Target: phage tail assembly protein from Avibacterium.

Target sequence: MSKQTEQPSNRIKLSRPITLGSGDLLEEVTVRRVTAGDHRKAAARCKNDPVATEYAVMAMVSGLQQEDFDALDWEDVQLIRGFLFDSAS

Starting minibinder: SRFIRRIVRILIRIIRRIMQISIRIIREAREEGGEGAEERRRAALEENKAAWEIYTFLLRLDSELQ

A model of the two together, with the target as the first chain:
């Protein structure tokens, strides 16, 4: 049965679209759940800098290269963060 | 000291919750739309930005107290 449903909560329409390094326009980000392995890889890459690690994790789960993620508007970064921590509490 | 580290971690939990609340307000305002909602979105965004500055400061302080 085909359902007319609202957009999944893991899809975030950007407040400000960005142009990726490839030249493509990005208007929406699909966010996956983070794994413990993702976090460990990000922490190691960032030499355990906690702020850099959080940015790296967000880029990873958004499917974006770090430089592309860094071009996102602040509001869109926080919407991505909200998804990662949207656990009812 | 261990006491200071515990206080810092409690503060991190509090500021994290403040950020989560501001993000929820932003999300709800985006869905609602209109001039009143736009104002609430902007105000919550400013609160979120301020809370993020405190959060990142506390994260770095916690890291240095290890």
């Amino acid at each position: 049965m085909s359902k007319q449903t609202e957009q999944p909560s893991n899809r975030i329409k950007l407040s400000r679209p960005i142009t990726l390094g490839s030249g493509d326009l990005l208007e929406e980000v699909t966010v996956r759940r983070v794994t413990a392995g993702d976090h460990r890889k990000a922490a190691a890459r960032c030499k355990n800098d906690p702020v850099a690690t959080e940015y790296a994790v967000m880029a990873m789960v958004s499917g974006l290269q770090q430089e592309d993620f860094d071009a996102l508007d602040w509001e869109d970064v926080q919407l991505i963060r909200g998804f990662l921590f949207d656990s009812a509490s | 000291s261990r006491f200071i580290r515990r206080i810092v971690r409690i503060l991190i939990r509090i500021i994290r919750r403040i950020m989560q609340i501001s993000i929820r307000i932003i999300r709800e305002a985006r869905e609602e739309g209109g001039e009143g909602a736009e104002e609430r979105r902007r105000a919550a965004l400013e609160e979120n930005k301020a809370a993020w500055e405190i959060y990142t400061f506390l994260l770095r302080l916690d890291s240095e107290l290890q």

All structures and outcomes here were predicted rather than measured, and real binding may differ.

## Mutant 1: R27G, L59Y

The predicted grip of the R27G/L59Y variant on the target loosened sharply. Binder position 27 only grazed the target before and after, and Tyr59 lay against target Pro50 as leucine had. Binder Arg60 gained a salt bridge to target Asp49, but binder Tyr55 lost its hydrogen bond and packing with target Glu54. The bulkier ring may have shifted the second helix, or glycine may have destabilized the first. The starting design stayed the running best.

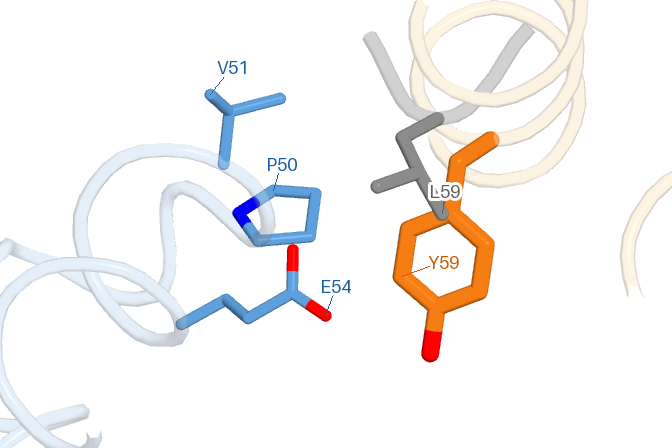
L59Y beside target Pro50, Val51 and Glu54, with the old side chain gray, the new one orange and target residues blue. Here and below, any dashes link polar atoms that lie close in one sampled model; some don't hold up in repeat predictions, and the text doesn't count them.

## Mutant 2: M19R, N48H, W52S

With M19R, N48H and W52S in place, the binder was predicted to fall far short of the running best. The complex could not be modelled reliably, so the new contacts were unknown. Binder Trp52 had rested against target Tyr55, Trp74 and Arg81, a surface that serine was probably too small to cover.

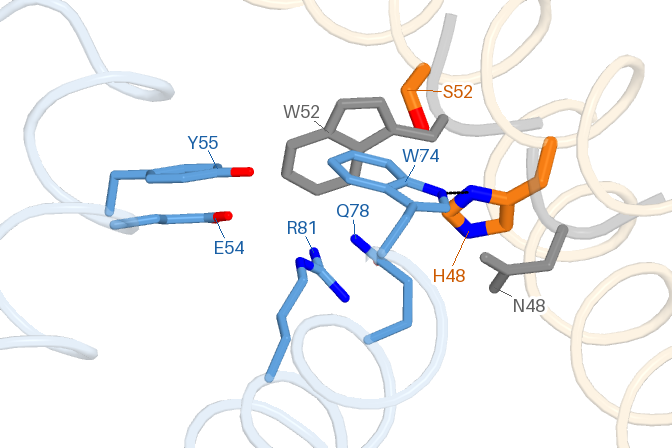
W52S and N48H near target Tyr55, Trp74, Gln78 and Arg81.

## Mutant 3: Y55F, L59R

Next to the running best, the Y55F/L59R variant was predicted to bind worse. Lacking the hydroxyl, binder Phe55 lost the hydrogen bond to target Glu54 and found no lasting contact. Binder Arg59 still reached target Pro50, but binder Ser63 no longer did.

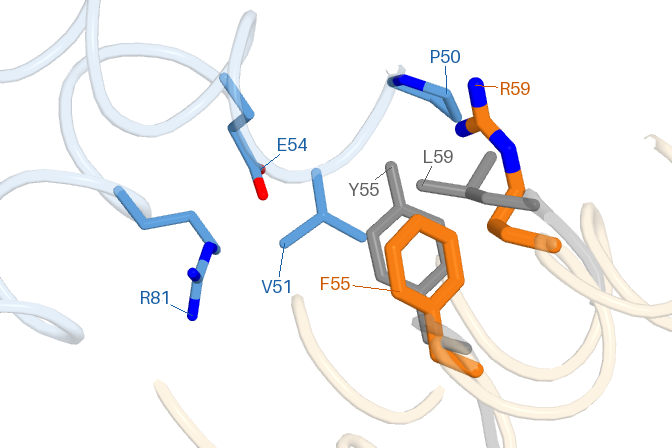
L59R and Y55F with target Pro50, Val51, Glu54 and Arg81.

## Mutant 4: I23V, N48Q, S63R

The substitutions I23V, N48Q and S63R made the computed hold looser. Binder Val23 stayed on target Gly82 but traded Gln78 for Leu79. Binder Gln48 hydrogen-bonded to target Gln78 instead of Trp74, and binder Arg63 left target Pro50 for Asn48 and the Lys47 backbone. The new contacts apparently did not make up for the old.

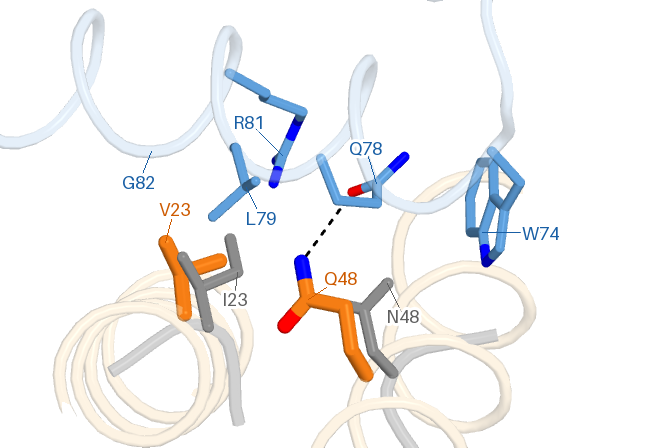
I23V and N48Q among target Trp74, Gln78, Leu79 and Gly82.

## Mutant 5: M19F, N48G

For M19F with N48G, the predicted verdict was an impaired binder. Binder Phe19 settled against target Gln78, Arg81 and Phe85, where methionine had only brushed Arg81. However, binder Gly48 gave up the hydrogen bond to target Trp74 and the packing against Gln78. That loss, along with glycine's poor fit in a helix, may have outweighed the added aromatic contact.

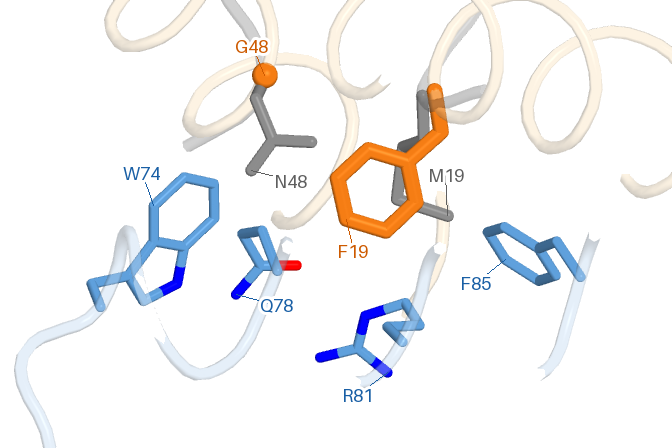
M19F and N48G with target Trp74, Gln78, Arg81 and Phe85.

## Mutant 6: K49R, R60Y, S63H

The modelled grip of the K49R/R60Y/S63H variant tightened. Binder Arg49 leaned on target Trp74, which lysine had hardly reached. Where binder Arg60 had met only target Val51, tyrosine covered Asp49, Pro50 and Val51 and hydrogen-bonded to Asp49. Binder His63 kept target Pro50 and added target Asn48. Flat rings plausibly suited this junction of loop and helix, though no substitution was tested alone. All three were carried forward in the new running best.

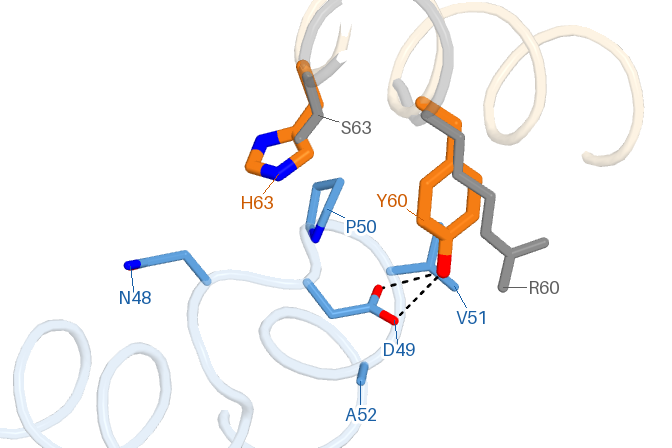
R60Y and S63H beside target Asn48, Asp49, Pro50 and Val51.

## Mutant 7: T56E, Y60W

With T56E and Y60W in place, the binder underperformed the running best in the prediction. Binder Glu56 stayed on target Val51 and added a hydrogen bond to target Tyr55. Binder Trp60, however, lost tyrosine's whole patch, from target Asp49 to Val51, perhaps because the indole was larger and had no hydroxyl.

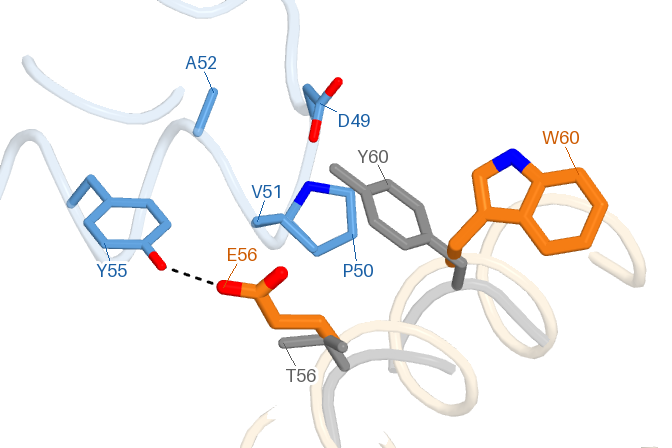
Y60W and T56E near target Asp49, Pro50, Val51 and Tyr55.

## Mutant 8: R16T, R30W, Y60W

Compared with the running best, the R16T/R30W/Y60W variant was expected to bind far worse, and its placement on the target was uncertain. Binder Arg16 had lain against target Phe85, while binder Arg30 had touched target Leu79 and hydrogen-bonded to the Lys13 backbone. Replacing both probably compounded the loss of binder Tyr60.

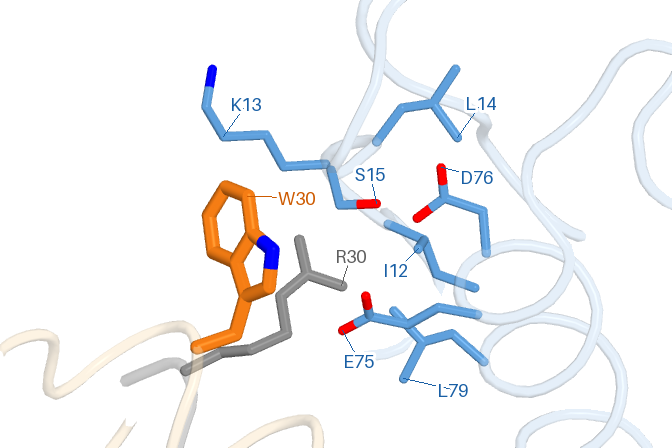
R30W with target Lys13, Ser15, Glu75, Asp76 and Leu79.

## Mutant 9: I23F, R41E

Introducing I23F and R41E left the predicted hold much looser, with no dependable model of the complex. Binder Arg41 had formed a salt bridge with target Glu75, which a glutamate would be expected to repel. Binder Ile23 had sat over target Gly82, between Gln78 and Phe85, where a phenyl ring may not have fitted.

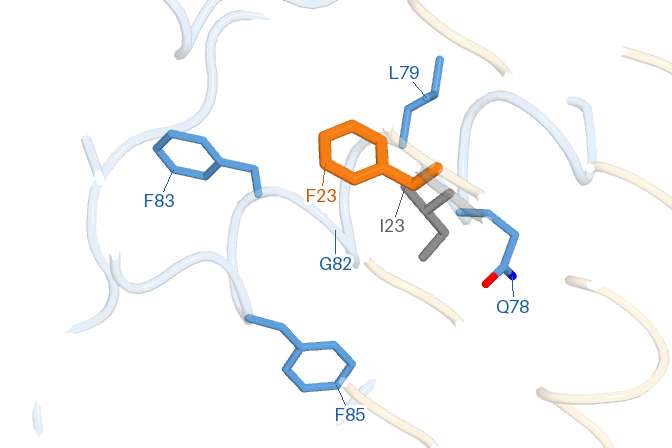
I23F among target Gln78, Leu79, Gly82 and Phe85.

## Mutant 10: I26A, Y55E, H63Q

The I26A/Y55E/H63Q variant was computed to be a severely impaired binder. Binder Ala26 no longer reached target Glu75. Binder Glu55 formed a salt bridge with target Arg81, but put a negative charge beside target Glu54 in place of a hydrogen bond. Binder Gln63 exchanged packing on target Asn48 and Pro50 for a hydrogen bond to that asparagine's backbone. Binder Ile23 also slipped off target Gly82 and Phe85, suggesting a wider disturbance.

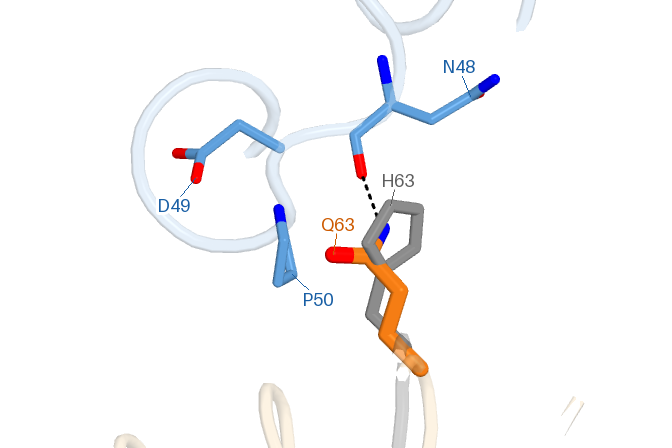
H63Q beside target Asn48, Asp49 and Pro50.

## Mutant 11: R30K, Y55H

The grip of the R30K/Y55H variant was predicted to loosen. Binder Lys30 kept the hydrogen bond to the target Lys13 backbone and added one to Ser15, but lost the packing against Leu79. Binder His55 only skimmed target Glu54, probably lacking the reach for tyrosine's hydrogen bond.

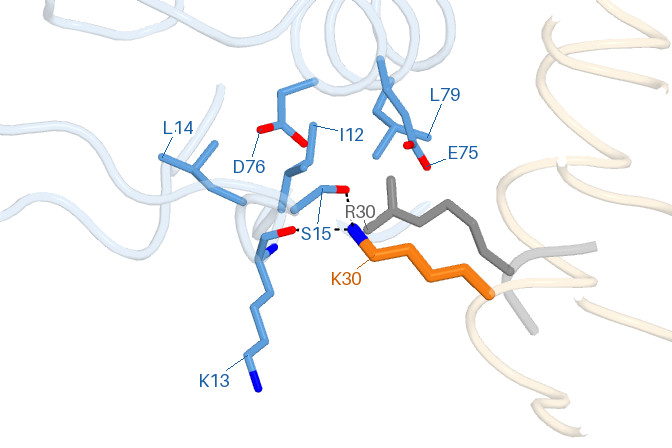
R30K near target Lys13, Ser15, Glu75 and Leu79.

## Mutant 12: Y55K, Y60K

Carrying Y55K and Y60K, the binder was expected to underperform the running best. Binder Lys55 made a salt bridge with target Glu54 but sat near the like charge of target Arg81, mirroring glutamate's problem. With both charges nearby, this position seemed to suit a neutral hydrogen-bond donor. Binder Lys60 made no persistent contact, despite the nearby target Asp49.

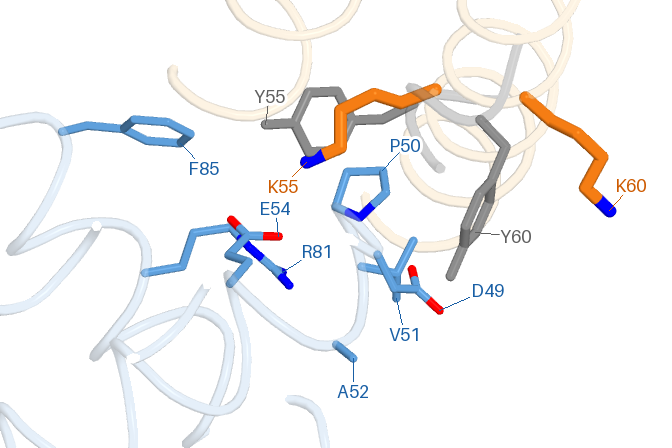
Y60K and Y55K with target Asp49, Pro50, Glu54 and Arg81.

## Mutant 13: L45K, R49F, W52F

Next to the running best, the L45K/R49F/W52F variant was predicted to bind about equally well. Binder Lys45 kept its packing against target Glu75 and added a salt bridge to it. Binder Phe49 and Phe52 both stayed on target Trp74, with Phe52 trading target Tyr55 for Arg81. The substitutions may have been individually neutral or may have cancelled out, and the running best was unchanged.

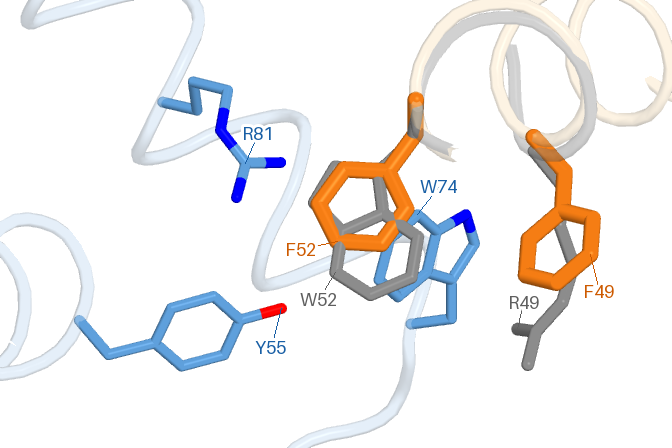
W52F and R49F beside target Tyr55, Trp74 and Arg81.

## Mutant 14: N48D, R49P, Y60M

The effect of N48D, R49P and Y60M was a far looser modelled hold. Binder Asp48 gained a salt bridge to target Arg81 but lost the hydrogen bond to Trp74. Binder Pro49 scarcely met that tryptophan and likely distorted its own helix. Binder Met60 retained target Pro50 and Val51 but let go of Asp49.

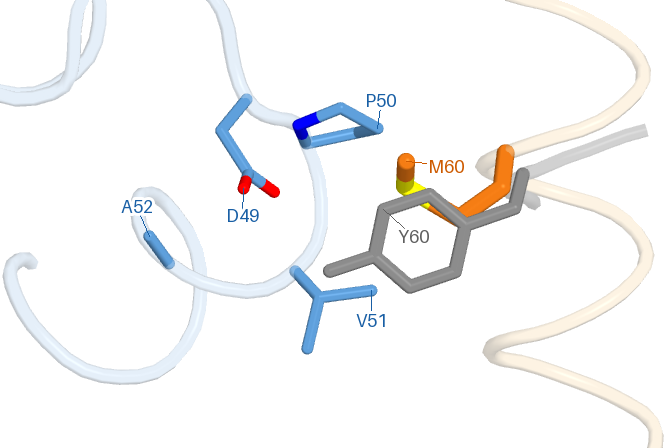
Y60M near target Asp49, Pro50, Val51 and Ala52.

## Mutant 15: N48L, W52F

For N48L with W52F, the predicted verdict was an improved binder. Binder Leu48 replaced the hydrogen bond to target Trp74 with nonpolar packing and stayed against Gln78. Binder Phe52 again lay on target Trp74 and Arg81, and binder Gln20 gained a hydrogen bond to target Asp86. Since W52F had also appeared in a neutral mutant, leucine against the indole was a plausible source of the gain, although it was not isolated. Both substitutions entered the running best.

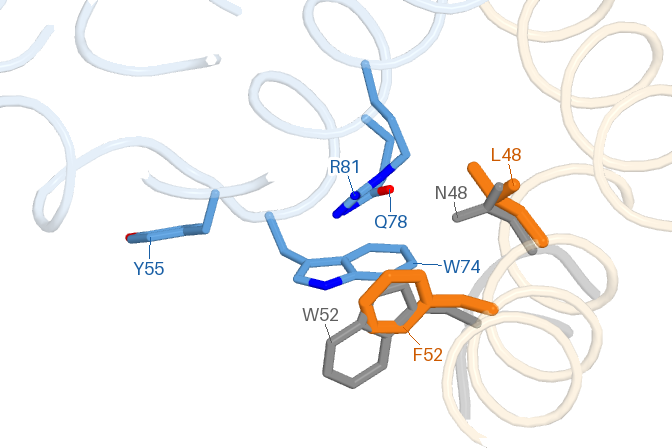
W52F and N48L with target Tyr55, Trp74, Gln78 and Arg81.

## Mutant 16: I23H, R27T, L59V

The computed grip of the I23H/R27T/L59V variant loosened greatly. Binder His23 stayed on target Gly82 and reached Phe85, but lost Gln78 and Leu79. Binder Thr27 remained marginal, like the arginine before it. The shorter binder Val59 kept target Pro50 but lost Val51, as did binder Thr56, and binder Ile26 came away from target Glu75. Thinner packing along both helices probably explained the drop, and the mutant was not kept.

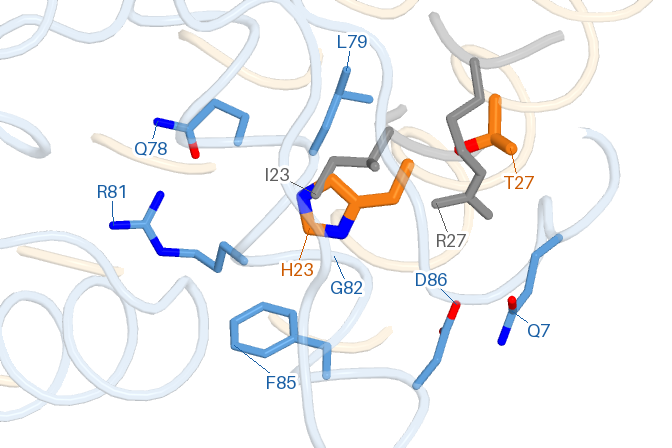
I23H and R27T among target Gln78, Leu79, Gly82, Phe85 and Asp86.

## Final design

The best design overall was mutant 15, which carried N48L, K49R, W52F, R60Y and S63H. It was predicted to bind far better than the start, with a confidently modelled interface.

Final sequence: SRFIRRIVRILIRIIRRIMQISIRIIREAREEGGEGAEERRRAALEELRAAFEIYTFLLYLDHELQ

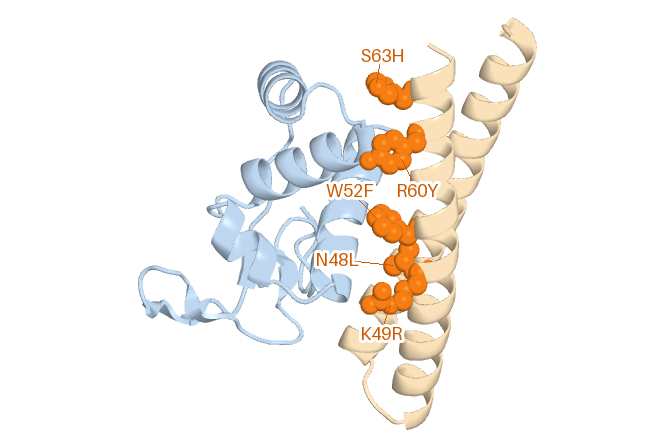
The final complex, with the target pale blue, the binder pale orange and side chains that differ from the start as orange spheres.

## What the target wanted

On the binder's second helix, the predictions favored packing around target Trp74, supplied by binder Leu45, Leu48, Arg49 and Phe52. They also favored tyrosines at binder positions 55 and 60, which combined ring packing with hydrogen bonds to target Glu54 and Asp49, respectively. Binder Leu59 and His63 completed the cover over target Pro50.

On the first helix, they favored a medium aliphatic side chain, Ile23, over target Gly82, with binder Ile26 against target Glu75. Binder Arg30 paired with target Glu75 and Asp76 and bonded to the Lys13 backbone, while Arg41 from the binder's second helix also paired with that glutamate.

The predictions disfavored charge at binder position 55, replacement of either tyrosine, rings or a shorter side chain at 23, serine at 52, charge reversal at 41, and glycine or proline within the helices. Every mutant combined substitutions, so these preferences for single positions remained inferences.